The target was a DUF1330 domain-containing protein from a Chloroflexota bacterium.

Target sequence: MSAYVIAQFDVNDVDMYYEYASKIFETTKGYGGRILAANDAEVREGSIPHLRTIVGEFPSLEKARAWYESEGYQAIIGLRHNSTTGHLFMVEGLVMPPRDNKAGE

Starting minibinder sequence: SELEKLLPELAPKMKEVMTKYGKDKGISDAEVDSKVSKVEAETAKKIKDLKKPSDLLYVMIKNAAKIFGGAASQPILDQFIYSAQSILNQ

Predicted starting complex, target first:
């Protein structure tokens, strides 16, 4: 069952943010994490305080928690805290069936 | 080296991103080609001093910000950084 790590923020220090962003891939790889989206949110209803949205996917909430608490991520988390204003939160995914393969022909 | 093989794979990704999103910033396809080539050349000058793919990405991003200027907005550079993971995970 997948889990999603969602961060929404404004970038206050661009150079420090790029330092963080360039390093995050090495921290998520060992936990099966991958980034699914990275863009400014398109608001259709209501409002959100911060537009830049990053969505990561992990194989489980346990893996997402382990990544967040990992020595590798904790070593760079200060770069995000000191370069952005916003939030990071996790949500456990639904149990999803595999996507259908294309019809056998 | 490993990084020397990665750089020519990453440069086309940057071209793809900048071509797709650079139009709103007034950058022609020819200007994108020229500037990505310059980013690749400047990054190559430093590549022997780099140890990890994250170092390579950081240097490429810094060079892109310098060479593209305001056209390399933060959301556009995020598109490059995070989509590059598919190249780096191979």
């Amino acid at each position: 069952m997948s889990a999603y790590v969602i961060a929404q923020f404004d970038v206050n220090d661009v150079d420090m943010y790029y330092e963080y962003a360039s390093k995050i891939f090495e921290t998520t790889k060992g936990y099966g994490g991958r980034i699914l989206a990275a863009n400014d949110a398109e608001v259709r209803e209501g409002s959100i305080p911060h537009l830049r949205t990053i969505v990561g996917e992990f194989p489980s909430l346990e893996k997402a928690r382990a990544w967040y608490e990992s020595e590798g991520y904790q070593a760079i988390i200060g770069l995000r805290h000191n370069s952005t204003t916003g939030h990071l939160f996790m949500v456990e995914g639904l149990v999803m069936p595999p996507r259908d393969n294309k019809a056998g022909e | 080296s490993e990084l020397e093989k990665l750089l020519p794979e990453l440069a086309p990704k940057m071209k793809e991103v900048m071509t797709k999103y650079g139009k709103d910033k007034g950058i022609s396809d020819a200007e994108v080609d020229s500037k990505v080539s310059k980013v690749e050349a400047e990054t190559a000058k430093k590549i022997k001093d780099l140890k990890k793919p994250s170092d390579l990405l950081y240097v490429m991003i810094k060079n892109a910000a310098k060479i593209f200027g305001g056209a390399a907005s933060q959301p556009i550079l995020d598109q490059f950084i995070y989509s590059a993971q598919s190249i780096l995970n191979q």

All structures and binding outcomes here were predicted from models of the complex, and none was measured.

The first variant combined Y58V, D78H and L88M, and was predicted to impair binding severely. In binder helix 3, V58 reached the target's E19 but lost the tyrosine's packing on Y18. In helix 4, D78 had hydrogen-bonded to target Y17 and formed a salt bridge with R52, whereas histidine only packed there. M88 lay against target F25, as leucine had. Either loss could have mattered, and the starting design remained the running best.

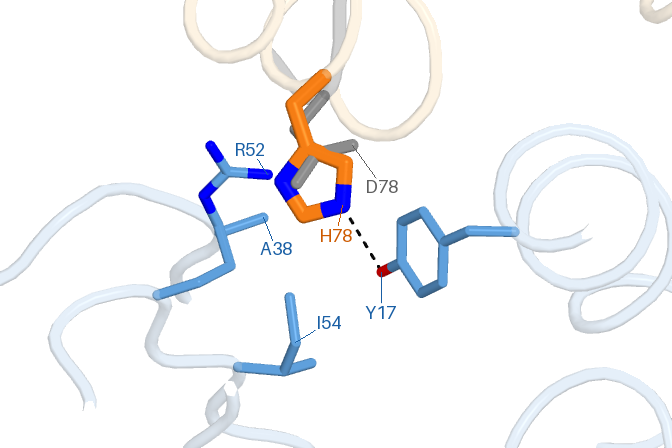
D78H beside target Y17, A38, R52 and I54, with the old side chain gray, the new one orange and target residues blue. Only one of the repeated predictions is pictured each time, with dashes for its possible hydrogen bonds; some don't hold up in repeat predictions, and the text doesn't count them.

With S54Q, Y58F and Q74Y, the modelled interface deteriorated sharply. In helix 3, Q54 still met target K23, and F58 kept the packing on Y18 and E19. The loop residue Y74 gave up target V11, kept V14 and added contacts with Y18, while binder Q85 lost its packing on target I35. These modest shifts did not account for so large a decline, and the variant was dropped.

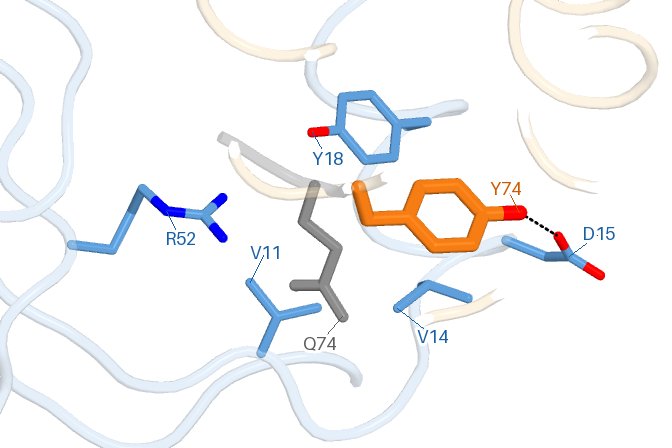
Q74Y with target V11, V14, Y18 and R52.

L77Y, D78N and Q85M, all in helix 4, together brought a large predicted loss of binding. Y77 still lay on target Y18. N78 kept the hydrogen bond to target Y17 and gained one to the A38 backbone, but without a charge it formed no salt bridge with R52. M85 could not replace glutamine's hydrogen bond to the target's I35 backbone, and binder Q79 and Y82 lost hydrogen bonds too. The helix's polar network had apparently weakened, and no change was kept.

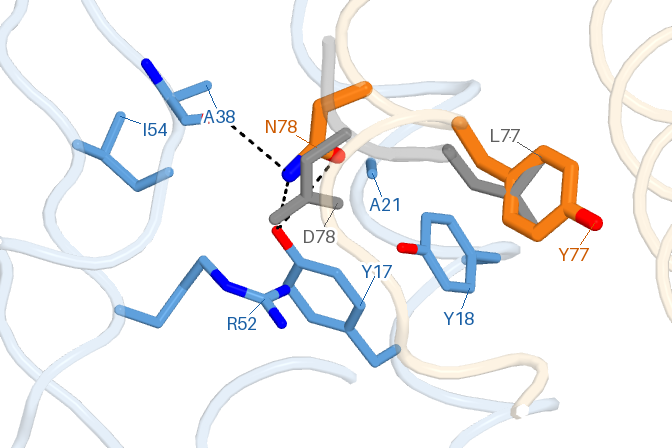
D78N and L77Y near target Y17, Y18, A38 and R52.

L88K, alone near the end of helix 4, was predicted to impair binding. Lysine still touched target F25, but binder Q85 lost its hydrogen bond to the target's I35 backbone. A charged tip was probably a poorer neighbour for the phenyl ring than a wholly nonpolar side chain. Leucine stayed.

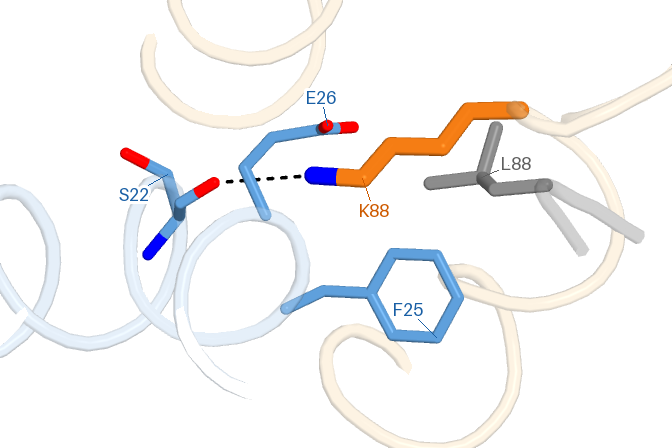
L88K beside target S22, F25 and E26.

The next variant carried L57M, Q79V and Q85R, and the modelled interface deteriorated greatly, with no reliable placement of the binder. In the running best, L57 in helix 3 rested on target S22, while Q79 and Q85 in helix 4 hydrogen-bonded to the target backbone at A38 and I35. Valine has no side-chain group for such a bond, and arginine may have been too long, but the responsible change could not be identified. All three were discarded.

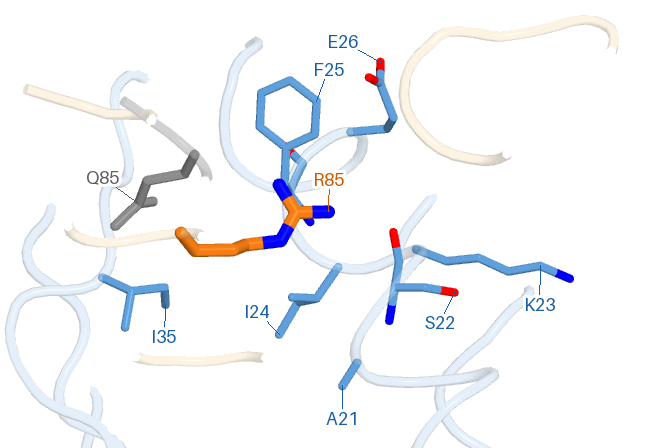
Q85R laid onto the earlier design's pose, near target A21, F25 and I35.

Combining L57D, Y58H and Q85E was predicted to impair binding drastically, and the binder again had no dependable position. Binder L57 and Y58 had covered target S22, Y18 and E19, and Q85 had bonded to the I35 backbone. Carboxylates are costly to bury and may have been unwelcome on a target face that already carried D15, E19 and E26. The running best was unchanged.

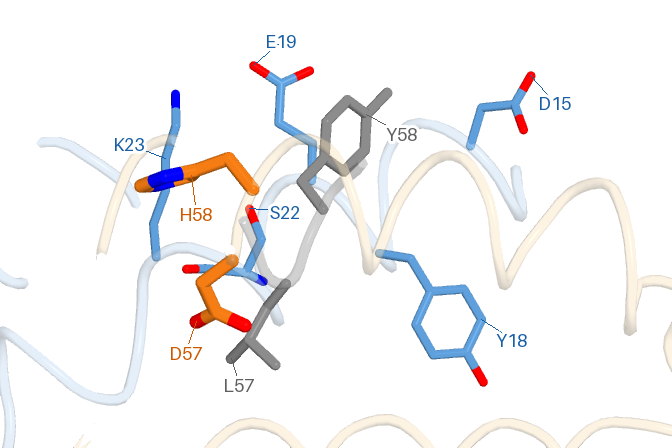
Y58H and L57D with target Y18, E19 and S22.

Y58V was then tried by itself, and the modelled interface deteriorated sharply. Valine touched only target S22, giving up the packing on Y18 and E19. This helix 3 position seemed to need a large side chain to cover the target helix, and this change could have explained much of the first variant's decline. Tyrosine was retained.

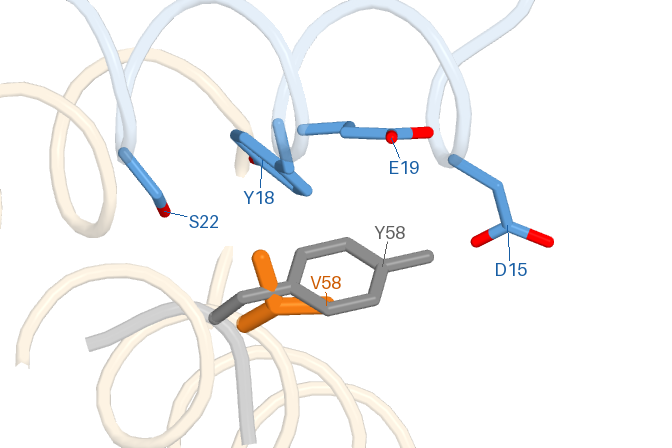
Y58V near target D15, Y18, E19 and S22.

Another single change, I81R in helix 4, gave a large predicted loss of binding and left the binding mode unresolved. Isoleucine had fitted against target Y18 and A21. A long, charged side chain probably could not be accommodated in that close, nonpolar contact, and I81 stayed.

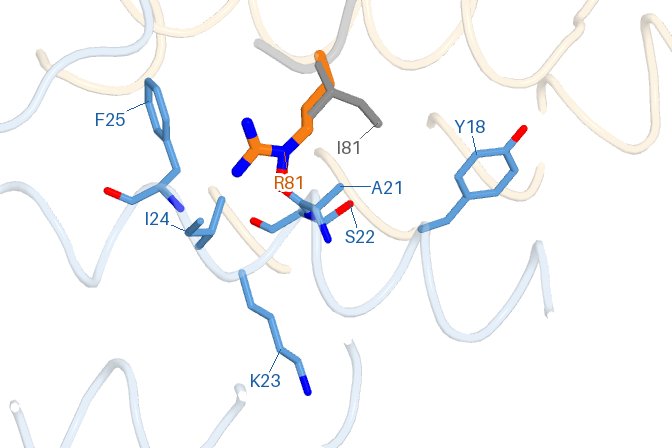
I81R among target Y18, A21, S22 and F25.

Y58Q, I61L and L77I were together predicted to impair binding. Binder L61 and I77 both preserved their predecessors' packing on target Y18. Q58 kept target E19 and gained a hydrogen bond to S22, but no longer touched Y18. The new bond may not have repaid the lost aromatic packing, although the other changes could have contributed. The variant was set aside.

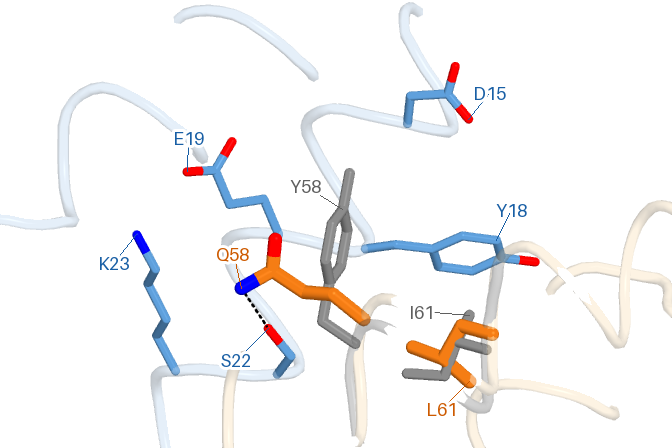
Y58Q and I61L beside target Y18, E19 and S22.

With D78N and Q79Y in helix 4, the modelled interface deteriorated severely, and no trustworthy arrangement of the complex emerged. The pair removed the charge that had faced target R52 and put a bulky ring where glutamine had bonded to the A38 backbone. Disturbing adjacent polar anchors was a plausible cause, and neither change was adopted.

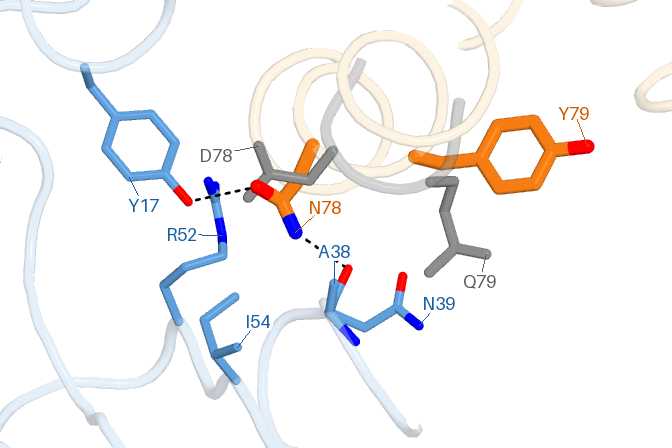
D78N and Q79Y with target Y17, A38, N39 and R52.

The pair I61T and S86D was predicted to improve binding. In helix 3, the smaller, more polar T61 still packed on target Y18. In helix 4, neither serine nor aspartate at 86 held a steady contact with the target. The contacts therefore did not explain the gain or show which change produced it. Both were carried forward as the new running best.

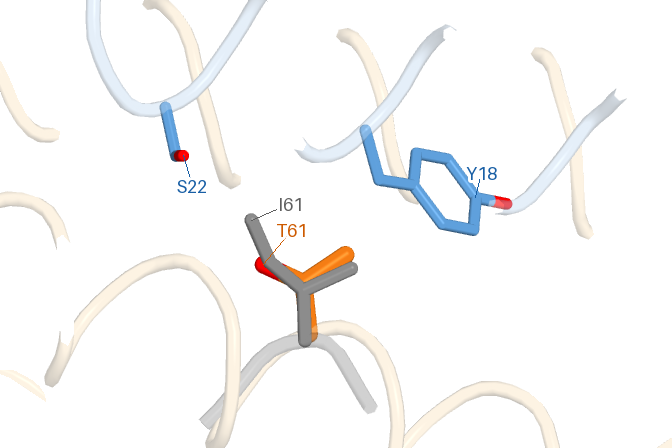
I61T next to target Y18 and S22.

When K52D, D78N and N89D were added, the modelled interface deteriorated. The binder's loop residue K52 had formed a salt bridge with target E26, which aspartate could not do. N78 only grazed the target, losing the Y17 hydrogen bond and the R52 salt bridge. At the binder's tip, D89 brushed target K29, little different from asparagine. The loss of complementary charges was the likely cause, and the running best stood.

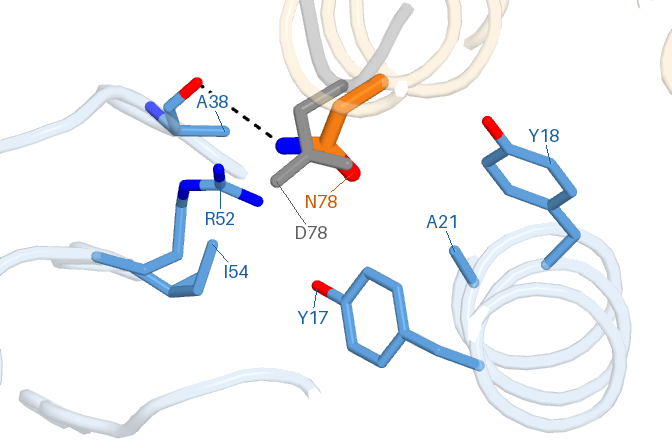
D78N near target Y17, A38 and R52.

K66S, Q74E and L88M together improved the modelled interface. Position 66 in helix 3 had no lasting target contact before or after. In the loop, Q74 had packed on target V11, V14 and Y18 and hydrogen-bonded to Y18 and R52, while E74 made only faint contact with the last two. M88 remained on target F25, and binder Y58 gained a backbone hydrogen bond to target S22. Glutamate may have suited the nearby positive charge of R52, but the contacts offered no clear explanation. This variant became the running best.

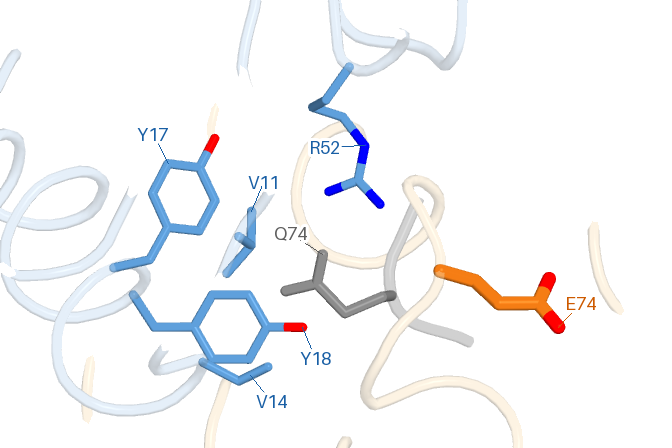
Q74E with target V11, V14, Y18 and R52.

Y58H with A71E was predicted to impair binding. H58 kept the contacts with target Y18, E19 and S22 and added hydrogen bonds to D15, while loop position 71 lost a marginal touch on target Y18. The extra bonds thus brought no net benefit. The smaller ring may have covered the target less well, or the new glutamate may have been unfavorable near this acidic face. Neither was kept.

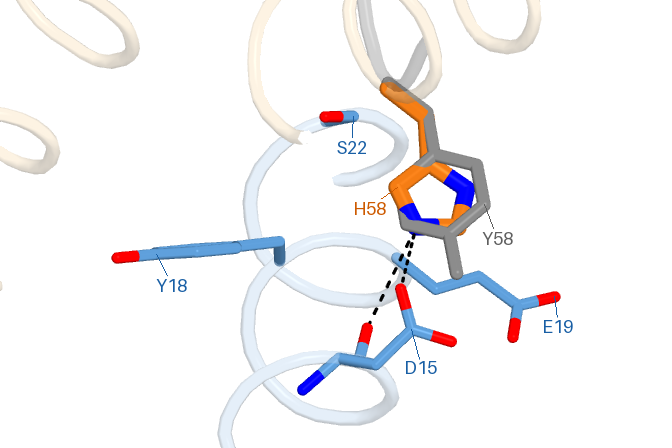
Y58H beside target D15, Y18, E19 and S22.

Under T61A and Y82F, the modelled interface deteriorated. Alanine in helix 3 no longer reached target Y18. In helix 4, F82 kept the packing on target A21, I24, F25, I35, A38 and I54, but lacked the hydroxyl that had bonded to Y17. Each change removed a specific interaction and either could have caused the decline, so T61 and Y82 stayed.

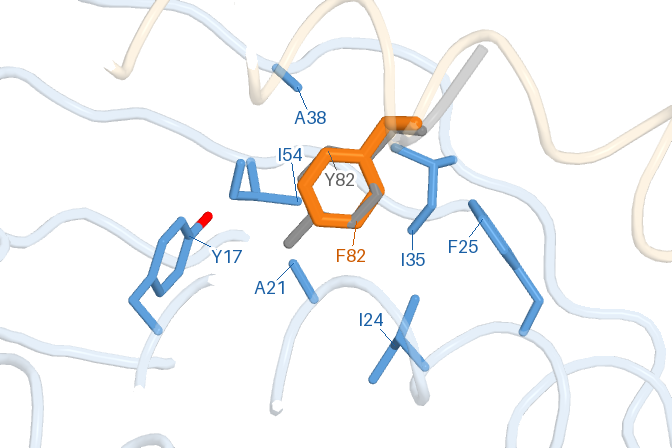
Y82F among target Y17, I24, F25, I35, A38 and I54.

S54H and I81V left predicted binding essentially unchanged. In helix 3, H54 preserved serine's contact with target K23 and hydrogen bond to E26, and gained a backbone hydrogen bond to S22 as binder Y58 lost its own. V81 packed on target Y18 and A21 like isoleucine. Both positions seemed to tolerate these replacements, unless their effects cancelled, and the running best was retained.

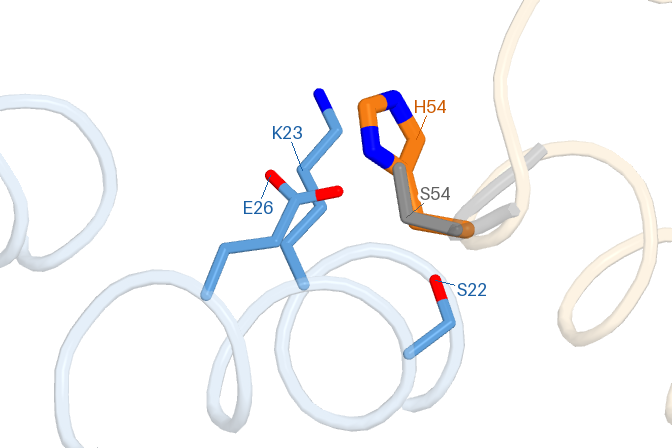
S54H with target S22, K23 and E26.

A variant with Y58R, A71F and A72I was predicted to impair binding. R58 touched target E19 without forming a salt bridge, and lost Y18 and S22. In the loop, F71 found no steady partner, and I72 exchanged a backbone hydrogen bond to target Y18 for packing on V14. The changes may all have loosened the hold on Y18, and none was carried forward.

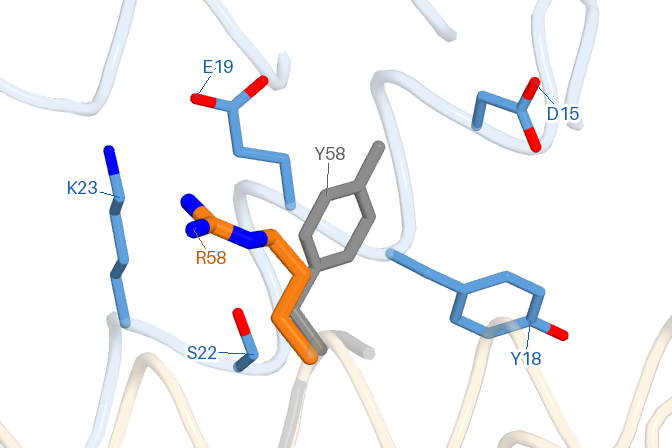
Y58R near target D15, Y18, E19 and S22.

K13Q, alone in helix 1, was predicted to improve binding, although neither side chain had a steady contact with the target. Elsewhere, binder D86 gained a salt bridge with target R34, and binder S73 a backbone hydrogen bond to target Y18. Binder S54 began to pack on target F25 as Y82 and Q85 ceased to. The effect was presumably indirect, perhaps through the binder's charge or helix packing. The change was kept.

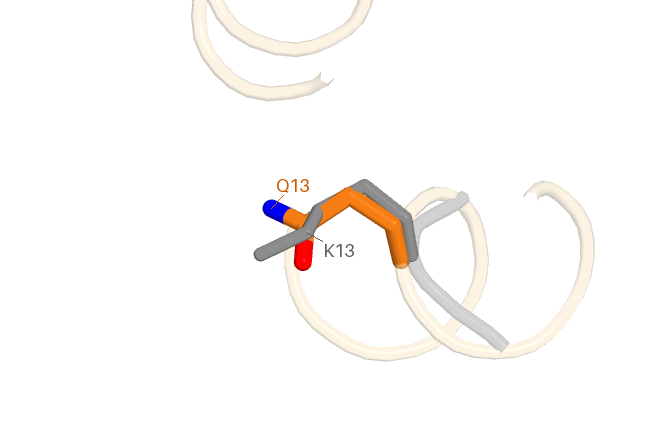
K13Q, with no target residue close enough to be drawn.

The overall best design carried K13Q, I61T, K66S, Q74E, S86D and L88M. Its interface was modelled with confidence, and it was predicted to bind far better than the starting design.

Final sequence: SELEKLLPELAPQMKEVMTKYGKDKGISDAEVDSKVSKVEAETAKKIKDLKKPSDLLYVMTKNAASIFGGAASEPILDQFIYSAQDIMNQ

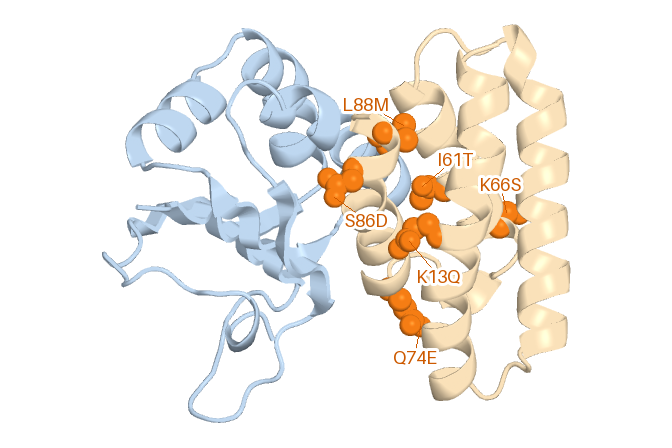
The final complex, with the target pale blue, the binder pale orange and side chains that differ from the start as orange spheres.

For this target, the predictions favor a binder that surrounds Y18 with helices 3 and 4. Binder Y58, T61, L77 and I81 did this. The clearest evidence was for a large side chain at 58, where no replacement was part of an improvement, and a compact nonpolar one at 81. A nonpolar leucine or methionine at binder 88 suited target F25.

The predictions also favor keeping the polar anchors of helix 4, although these were changed only in combinations. Binder D78 supplied a carboxylate for target R52 and Y17. Binder Y82 packed its ring against target I24, I35, A38 and I54 and offered a hydroxyl to Y17, while glutamines at 79 and 85 bonded to the target backbone at A38 and I35. Around the edge, binder K62 and D86 paired with target D15 and R34.

The changes to avoid, by these predictions, are shrinking binder position 58, putting a positive charge at 81 or 88, and probably removing the charge at 78. The gains came with changes that left these anchors in place, some away from the interface, and added hydrogen bonds were no guarantee of better predicted binding.